How does a nanobody grip a surface that is greasy in some places and charged in others? On this bacterial metal-binding protein, a helix carrying acidic and basic side chains lies beside a strand with backbone groups available for pairing. A binder has to cover the nonpolar patches while giving partners to the polar groups it hides from water.

The target: MHTCSHAVVGCMDFRIQKTVENLLEHLNIHQGTYDRVTCAGGAANVDQLKTHLGLSKKLHDSHTAVLSVHEDCGAGAKKEDLLKAAETARSLGFDPKLFYIKLDGTWEEVKAD

The starting nanobody: QVQLVESGGRLVQTGGSLRLSCAASGDTLSKYNSGWFRQAPGKEREFVAAIMKDKGTKYYADSVAGRFTISRDNAKNTVALQMNSLKPEDTAIYYCAAAKVLSSLSGEAYWGQGTQVTVSS

A model of the two together, with the target as the first chain:
Amino acid sequence: MHTCSHAVVGCMDFRIQKTVENLLEHLNIHQGTYDRVTCAGGAANVDQLKTHLGLSKKLHDSHTAVLSVHEDCGAGAKKEDLLKAAETARSLGFDPKLFYIKLDGTWEEVKAD
Amino acid sequence: QVQLVESGGRLVQTGGSLRLSCAASGDTLSKYNSGWFRQAPGKEREFVAAIMKDKGTKYYADSVAGRFTISRDNAKNTVALQMNSLKPEDTAIYYCAAAKVLSSLSGEAYWGQGTQVTVSS
């Protein structure tokens, strides 16, 4: 009965949370429409990603995954880690949207073709 | 074991085009996710583009999306990067990479020696 359209997975780092909120606003993804997961390494944390995307799909029928890693990640995540995250999300039935979050309050999209 | 050799890097004018090629030997490249990274002087190596082994999904960094196209030729065991609308900011050594997992956290990758691309104004 209860559903949401999106799952949002990113890092727990305190420096980037406002930037992620601004990104979601830019994408027109509003409160009440997404599951939110934060963990060390964000979308690069494959075990957490698999677990929570699986639950978001099973429990809430979500379809779109907003996946991010960030600049200067203490867990070592880099922009290319979004590629494995994307393939993991696709294997779980999600359409991935991939973002690299910078510390200056901006982001870069990794574009799929 | 796969060995990777890049070719095609040279000096080109702003707005020009260039095609890089990466020839693989020792194994079949289609068993790997493969891609291109670049490193400009004084900067860290950065992701440019990748083509995935399973469905061939292509990924591009924002700075090159719409200008660069990655492709794989399974018969020739090569991966290529078509680079259009080149800018001085594209000046770098370009490296070919192949891995079961393209990841900074868990995977091993095979790398080529690099090929220099220089874009003059």

Residues are numbered sequentially along each chain, not by an antibody scheme. All structures and binding changes here are computed, and none is measured in the lab. Each design is made from and compared with the best so far, the incumbent, which is initially the starting nanobody.

## Design 1: Larger nonpolar groups

Q: What does A50F+K58L+V101Y do?

A: Computed binding drops sharply, and the model cannot place the nanobody reliably. In the incumbent's CDR2, A50 grazes target L83 and K58 pairs its backbone with target D113, while V101 in CDR3 rests on target K84. Leucine can still make backbone bonds, so crowding by the new rings is a plausible but unproven cause.

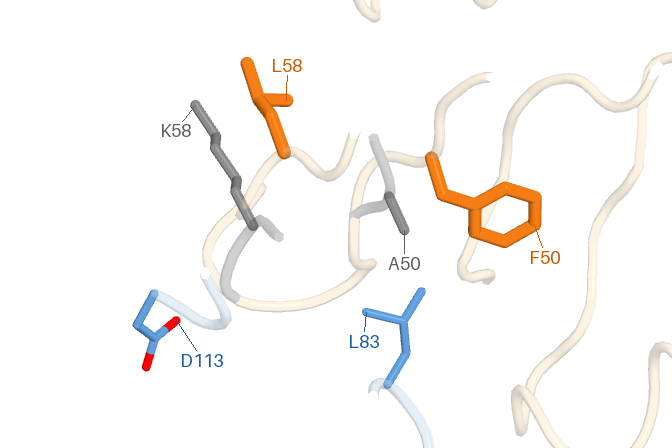
K58L and A50F near target L83 and D113, with old side chains gray, new ones orange and target residues blue. In every panel, a dashed line is a polar contact in that particular model; the text goes by what most predictions agree on, which may be fewer bonds.

## Design 2: Indole and amide

Q: How does Y59W+S103N fare?

A: It is predicted to bind far worse, with no dependable pose. Binder Y59, in CDR2, bridges helix and strands, lying against target L83, A86, L98, V110 and A112 and hydrogen-bonding to E87 and R90. Tryptophan is wider and lacks the hydroxyl. The swap at CDR3's S103 may also disturb its hydrogen bond to target D81.

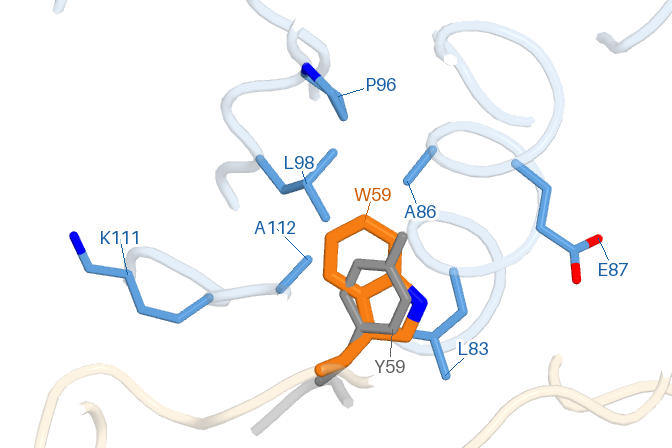
Y59W among target L83, A86, E87, L98 and A112.

## Design 3: Neighbors in CDR2

Q: What about K58R+Y59T?

A: Predicted binding is much weaker, and no trustworthy complex emerges. Arginine preserves the positive charge at binder position 58. The likelier problem is threonine, which keeps a hydroxyl but seems too short to cover tyrosine's nonpolar patch or reach target E87.

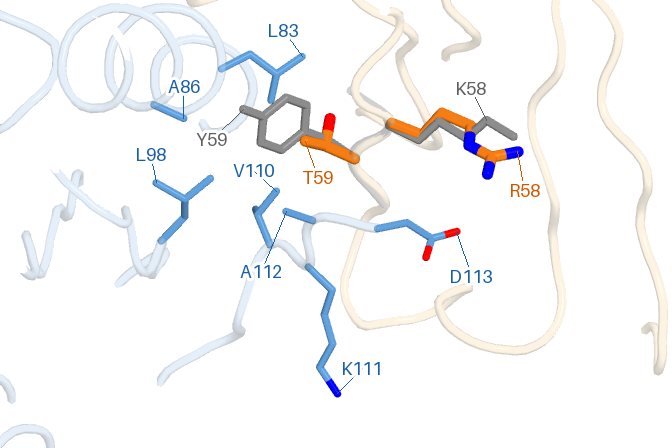
Y59T and K58R, overlaid on the earlier pose, near target L83, L98, V110 and D113.

## Design 4: Glycine and aromatics

Q: Does K58G+V101Y+S106W change things?

A: It is expected to hurt badly, leaving the pose unresolved. Glycine could loosen the binder backbone that pairs with target D113. CDR3 also gains large rings at V101, beside target K84, and at S106, which had no consistent contact. Either flexibility or bulk could be responsible.

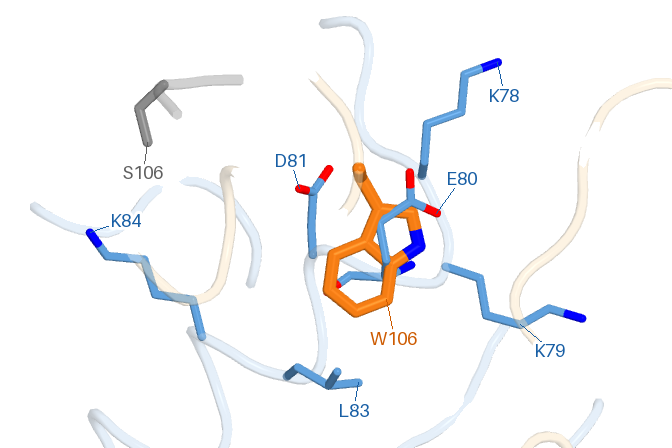
S106W, overlaid on the earlier pose, near target K78, E80 and D81.

## Design 5: Proline and shorter side chains

Q: Where does T57P+K100T+S104A land?

A: Computed binding falls a long way, with no credible docking. In CDR3, S104 had hydrogen-bonded to target D81 and the backbone of G76, while K100 had no regular target partner. CDR2's T57 only skimmed target E87 and R90, but proline there could distort the approach to binder K58 and Y59.

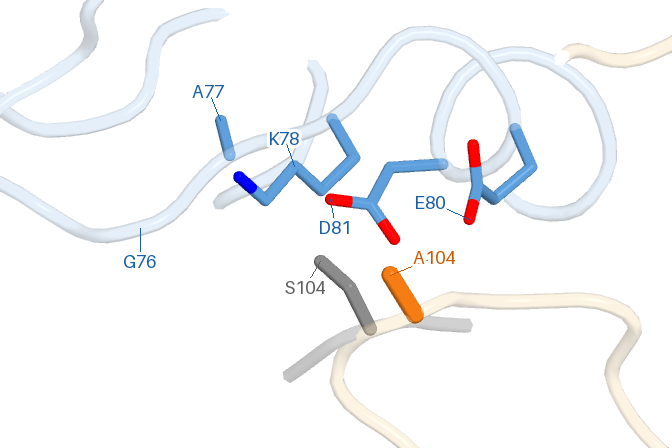
S104A beside target G76, K78, E80 and D81.

## Design 6: Valines and asparagine

Q: What follows from A50V+Y59V+L105N?

A: The combination is predicted to impair binding severely, and its placement is uncertain. Valine is nonpolar but has neither the reach nor the hydroxyl of binder Y59. The other swaps add bulk near target L83 and put a polar group where CDR3's L105 leaned on target G76, so the blame cannot be divided.

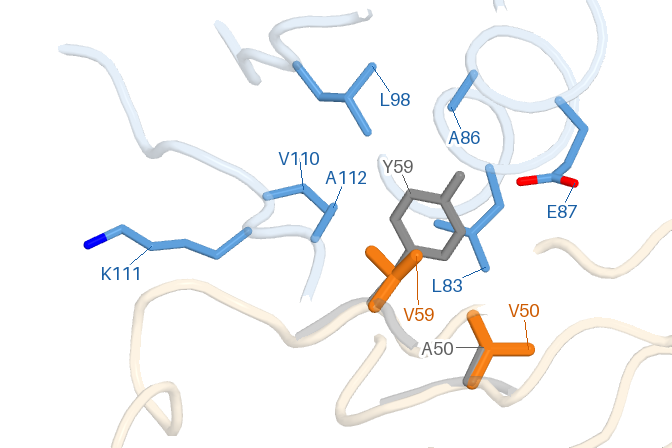
Y59V and A50V, overlaid on the earlier pose, near target L83, A86 and L98.

## Design 7: Methionine and alanine

Q: What is the effect of L102M+S104A?

A: Predicted binding is about the same, and the incumbent stays. In CDR3, M102 settles against target L83, which leucine only brushed. A104 gives up serine's side-chain hydrogen bonds but keeps its backbone bond to target D81 and touches K78 and E80. The hydroxyl therefore looks dispensable, unless methionine compensates, which points suspicion in design 5 toward T57P or K100T.

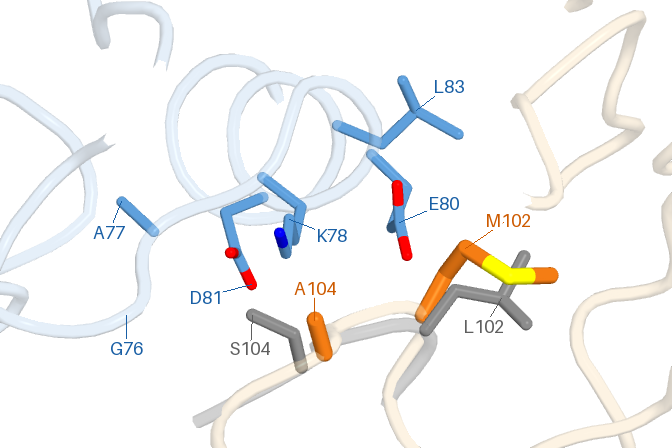
S104A and L102M near target K78, E80, D81 and L83.

## Design 8: Added acids

Q: How does the site take Y59D+L102A+S104D?

A: Computed binding goes down steeply, and the model finds no convincing arrangement. In the old pose, binder D59 would bring charge to a nonpolar patch near target E87, and D104 would face target D81. Repulsion and the cost of shedding water are reasonable explanations. L102A trims a side chain that had only slight contact.

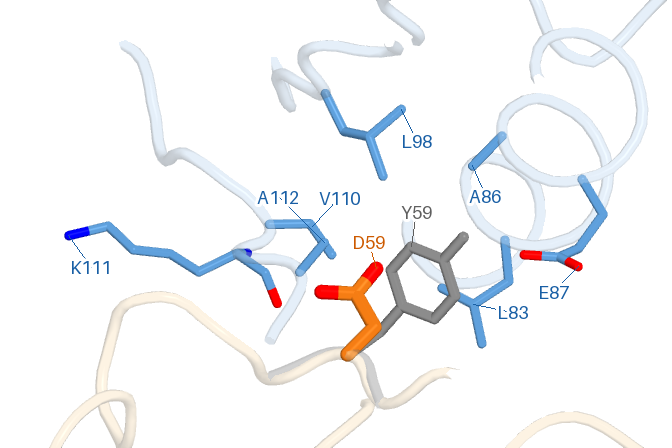
Y59D, overlaid on the earlier pose, among target L83, E87, L98 and V110.

## Design 9: Adjacent tryptophans

Q: What happens with T57N+K58W+Y59W?

A: This design is predicted to bind much worse and yields no reliable pose. It rebuilds the CDR2 stretch running from target E87 and R90 to D113. Neighboring indoles may be hard to fit while preserving the backbone pairing, though Y59W, shared with design 2, might suffice.

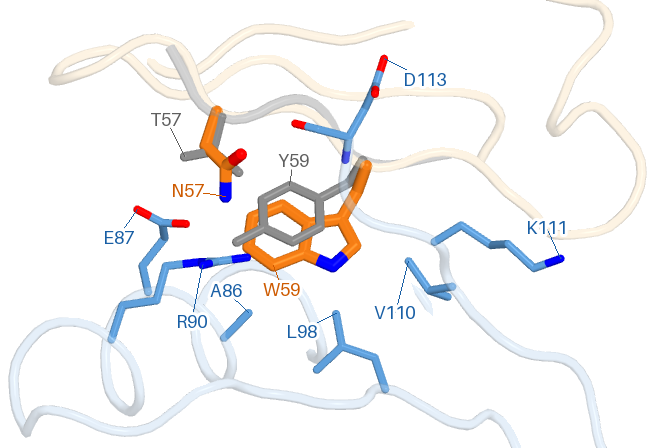
Y59W and T57N, overlaid on the earlier pose, near target E87, R90 and V110.

## Design 10: Moving a positive charge

Q: What does K58I+S104K do?

A: Predicted binding is far weaker, although a pose remains to inspect. Binder I58 keeps the backbone bond to target D113 and adds contact with it, whereas K104 loses all of serine's contacts. Elsewhere, binder L102 and S106 gain contacts, but binder E44 loses its salt bridge to target K78, F47 leaves E80 and M52 leaves L83. The long lysine, near target K78's like charge, is the more likely disruptor.

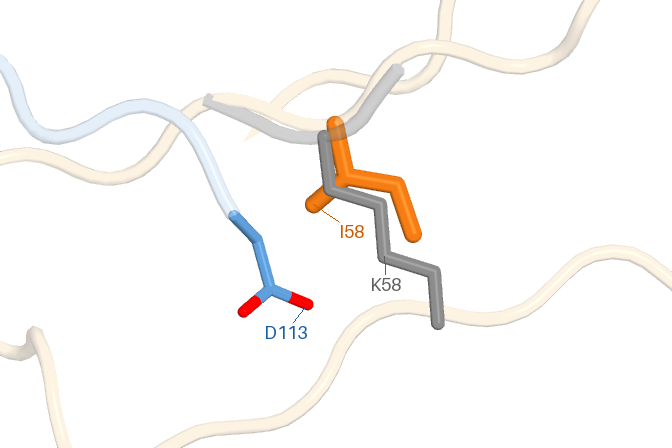
K58I beside target D113.

## Design 11: Charges in both loops

Q: And M52D+Y59W+S104R?

A: These swaps are expected to hurt greatly, and the complex is left undefined. CDR2's M52 lay against target L83 and E87, an unwelcoming place for an acid. Arginine may struggle at binder position 104 as lysine appears to, and Y59W again confounds the reading.

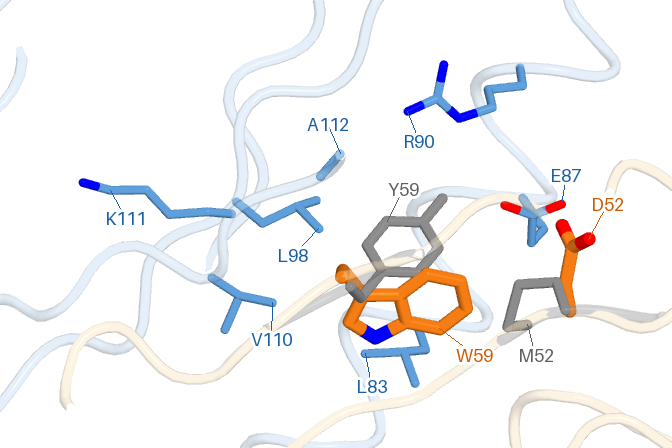
Y59W and M52D, overlaid on the earlier pose, near target L83, E87 and R90.

## Design 12: Reshaped nonpolar contacts

Q: How does Y59I+L102A+L105F compare?

A: Computed binding is far lower, with no firm placement. Isoleucine suits nonpolar neighbors but cannot reproduce binder Y59's flat ring or polar tip. CDR3 meanwhile shrinks near target L83 and grows near G76, either of which could contribute.

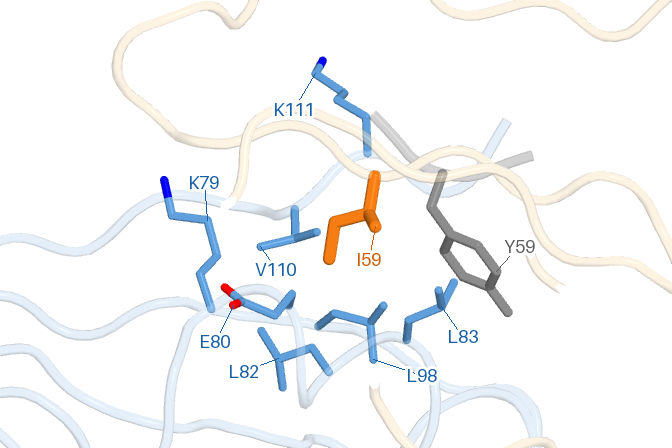
Y59I with target L83, L98 and V110.

## Design 13: Arginine and glycine

Q: What comes of T57R+S106G?

A: The pair is predicted to improve binding and becomes the incumbent. Where threonine hardly reached, binder R57 forms a salt bridge with target E87 and lies along R90, despite their like charges. G106 just brushes target E80. Binder L102 gains contact with target L83 and K84, and D62 adds a hydrogen bond to the backbone of target E109, while binder M52, V101 and S103 lose their respective contacts with L83, K84 and D81. The salt bridge is an attractive explanation, but glycine may contribute by letting CDR3 shift.

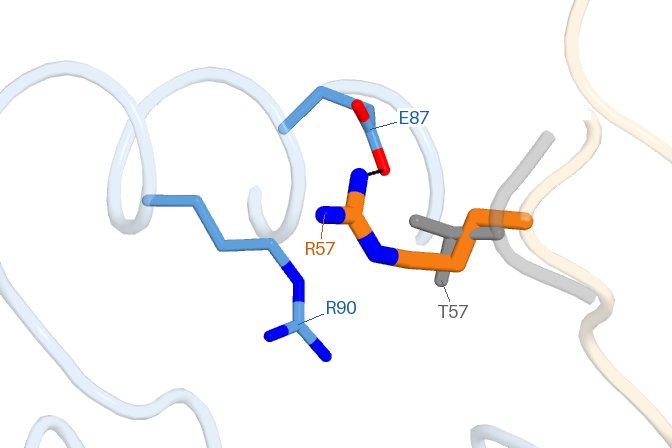
T57R beside target E87 and R90.

## Design 14: Amide, leucine and acid

Q: Building on T57R+S106G, what does R57N+Y59L+G106D do?

A: Predicted binding weakens drastically, and the pose becomes unreliable. Asparagine cannot form the salt bridge to target E87, and leucine cannot supply tyrosine's hydrogen bond to it. Binder D106 could also be repelled by target E80.

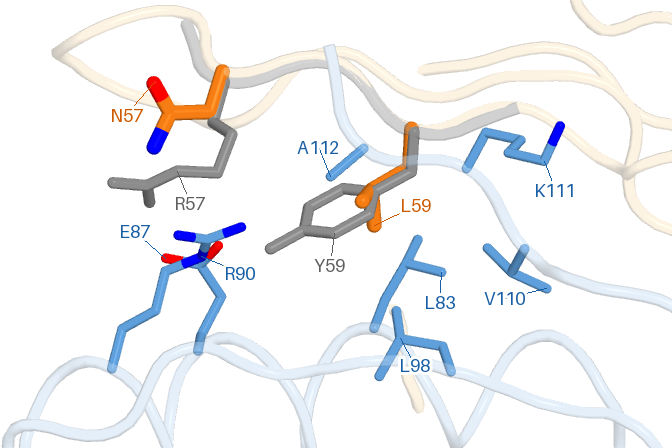
Y59L and R57N, overlaid on the earlier pose, near target L83, E87 and R90.

## Design 15: Tryptophan with proline

Q: How does Y59W+L102P fare?

A: It is predicted to bind far worse, without a dependable structure. Binder L102 rests on target L83, K84 and E87 in the incumbent, and proline would shorten that side chain and constrain CDR3. R57 is present this time, yet the design still fares like the others carrying Y59W.

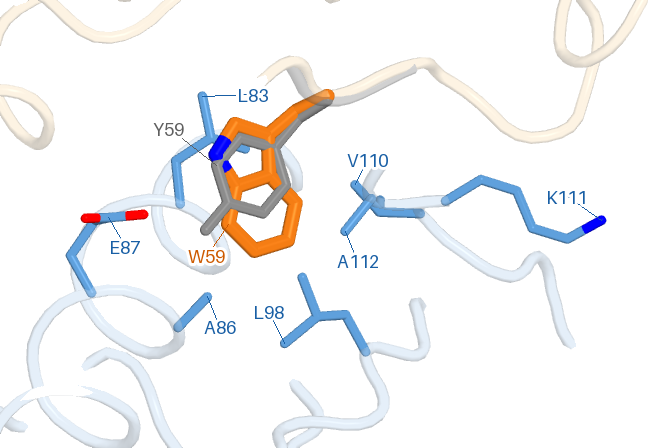
Y59W, overlaid on the earlier pose, among target L83, A86, E87 and L98.

## Design 16: CDR2 and CDR3 together

Q: What is the result of M52L+V101D+A109S?

A: Computed binding goes up, and this becomes the incumbent. Binder L52 touches target E87 as methionine did, and CDR3 positions 101 and 109 have no lasting target contact before or after. Binder F47 gains contact with target K79, while Y59 touches E87 less and D62 loses a hydrogen bond to E109. These contacts do not explain the gain.

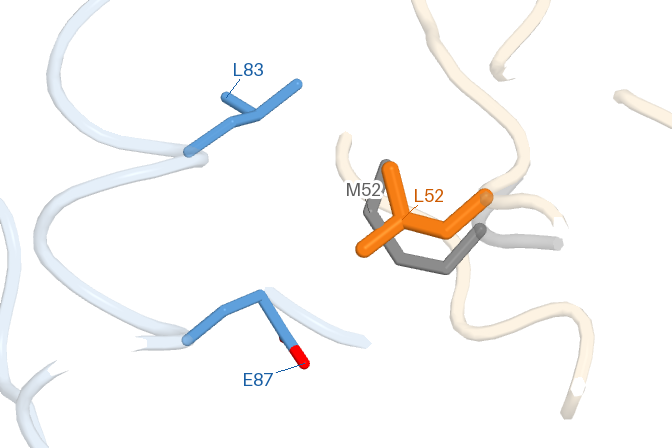
M52L near target L83 and E87.

## What the target wants

The best design is design 16, carrying M52L+T57R+V101D+S106G+A109S. It has a confidently modelled interface and is predicted to bind far better than the start.

Its sequence: QVQLVESGGRLVQTGGSLRLSCAASGDTLSKYNSGWFRQAPGKEREFVAAILKDKGRKYYADSVAGRFTISRDNAKNTVALQMNSLKPEDTAIYYCAAAKDLSSLGGESYWGQGTQVTVSS

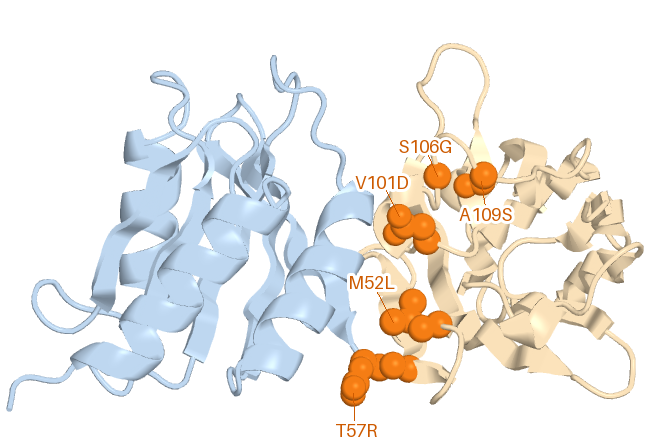
The whole final complex, with the target pale blue, the binder pale orange and side chains that differ from the start as orange spheres.

The predictions favor keeping tyrosine at binder position 59, with its ring against target L83, A86, L98, V110 and A112 and its hydroxyl toward E87. Every design replacing it fares far worse, although each also carries other swaps. Beside it, they favor arginine at 57, long enough to pair with target E87.

The nanobody's framework matters too. The backbones of Y60 and D62 pair with target K111 and E109, extending CDR2's backbone bond from K58 to D113, and D62 forms a salt bridge with K111. Binder F37 and F47, with leucines at 52 and 102, provide nonpolar cover for the target helix.

The predictions argue for keeping binder position 104 small and uncharged. Though the evidence comes from combined swaps, they also caution against acids at 52, 59 or 106, proline at 57 or 102, and bulky rings at 50, 101 or 106.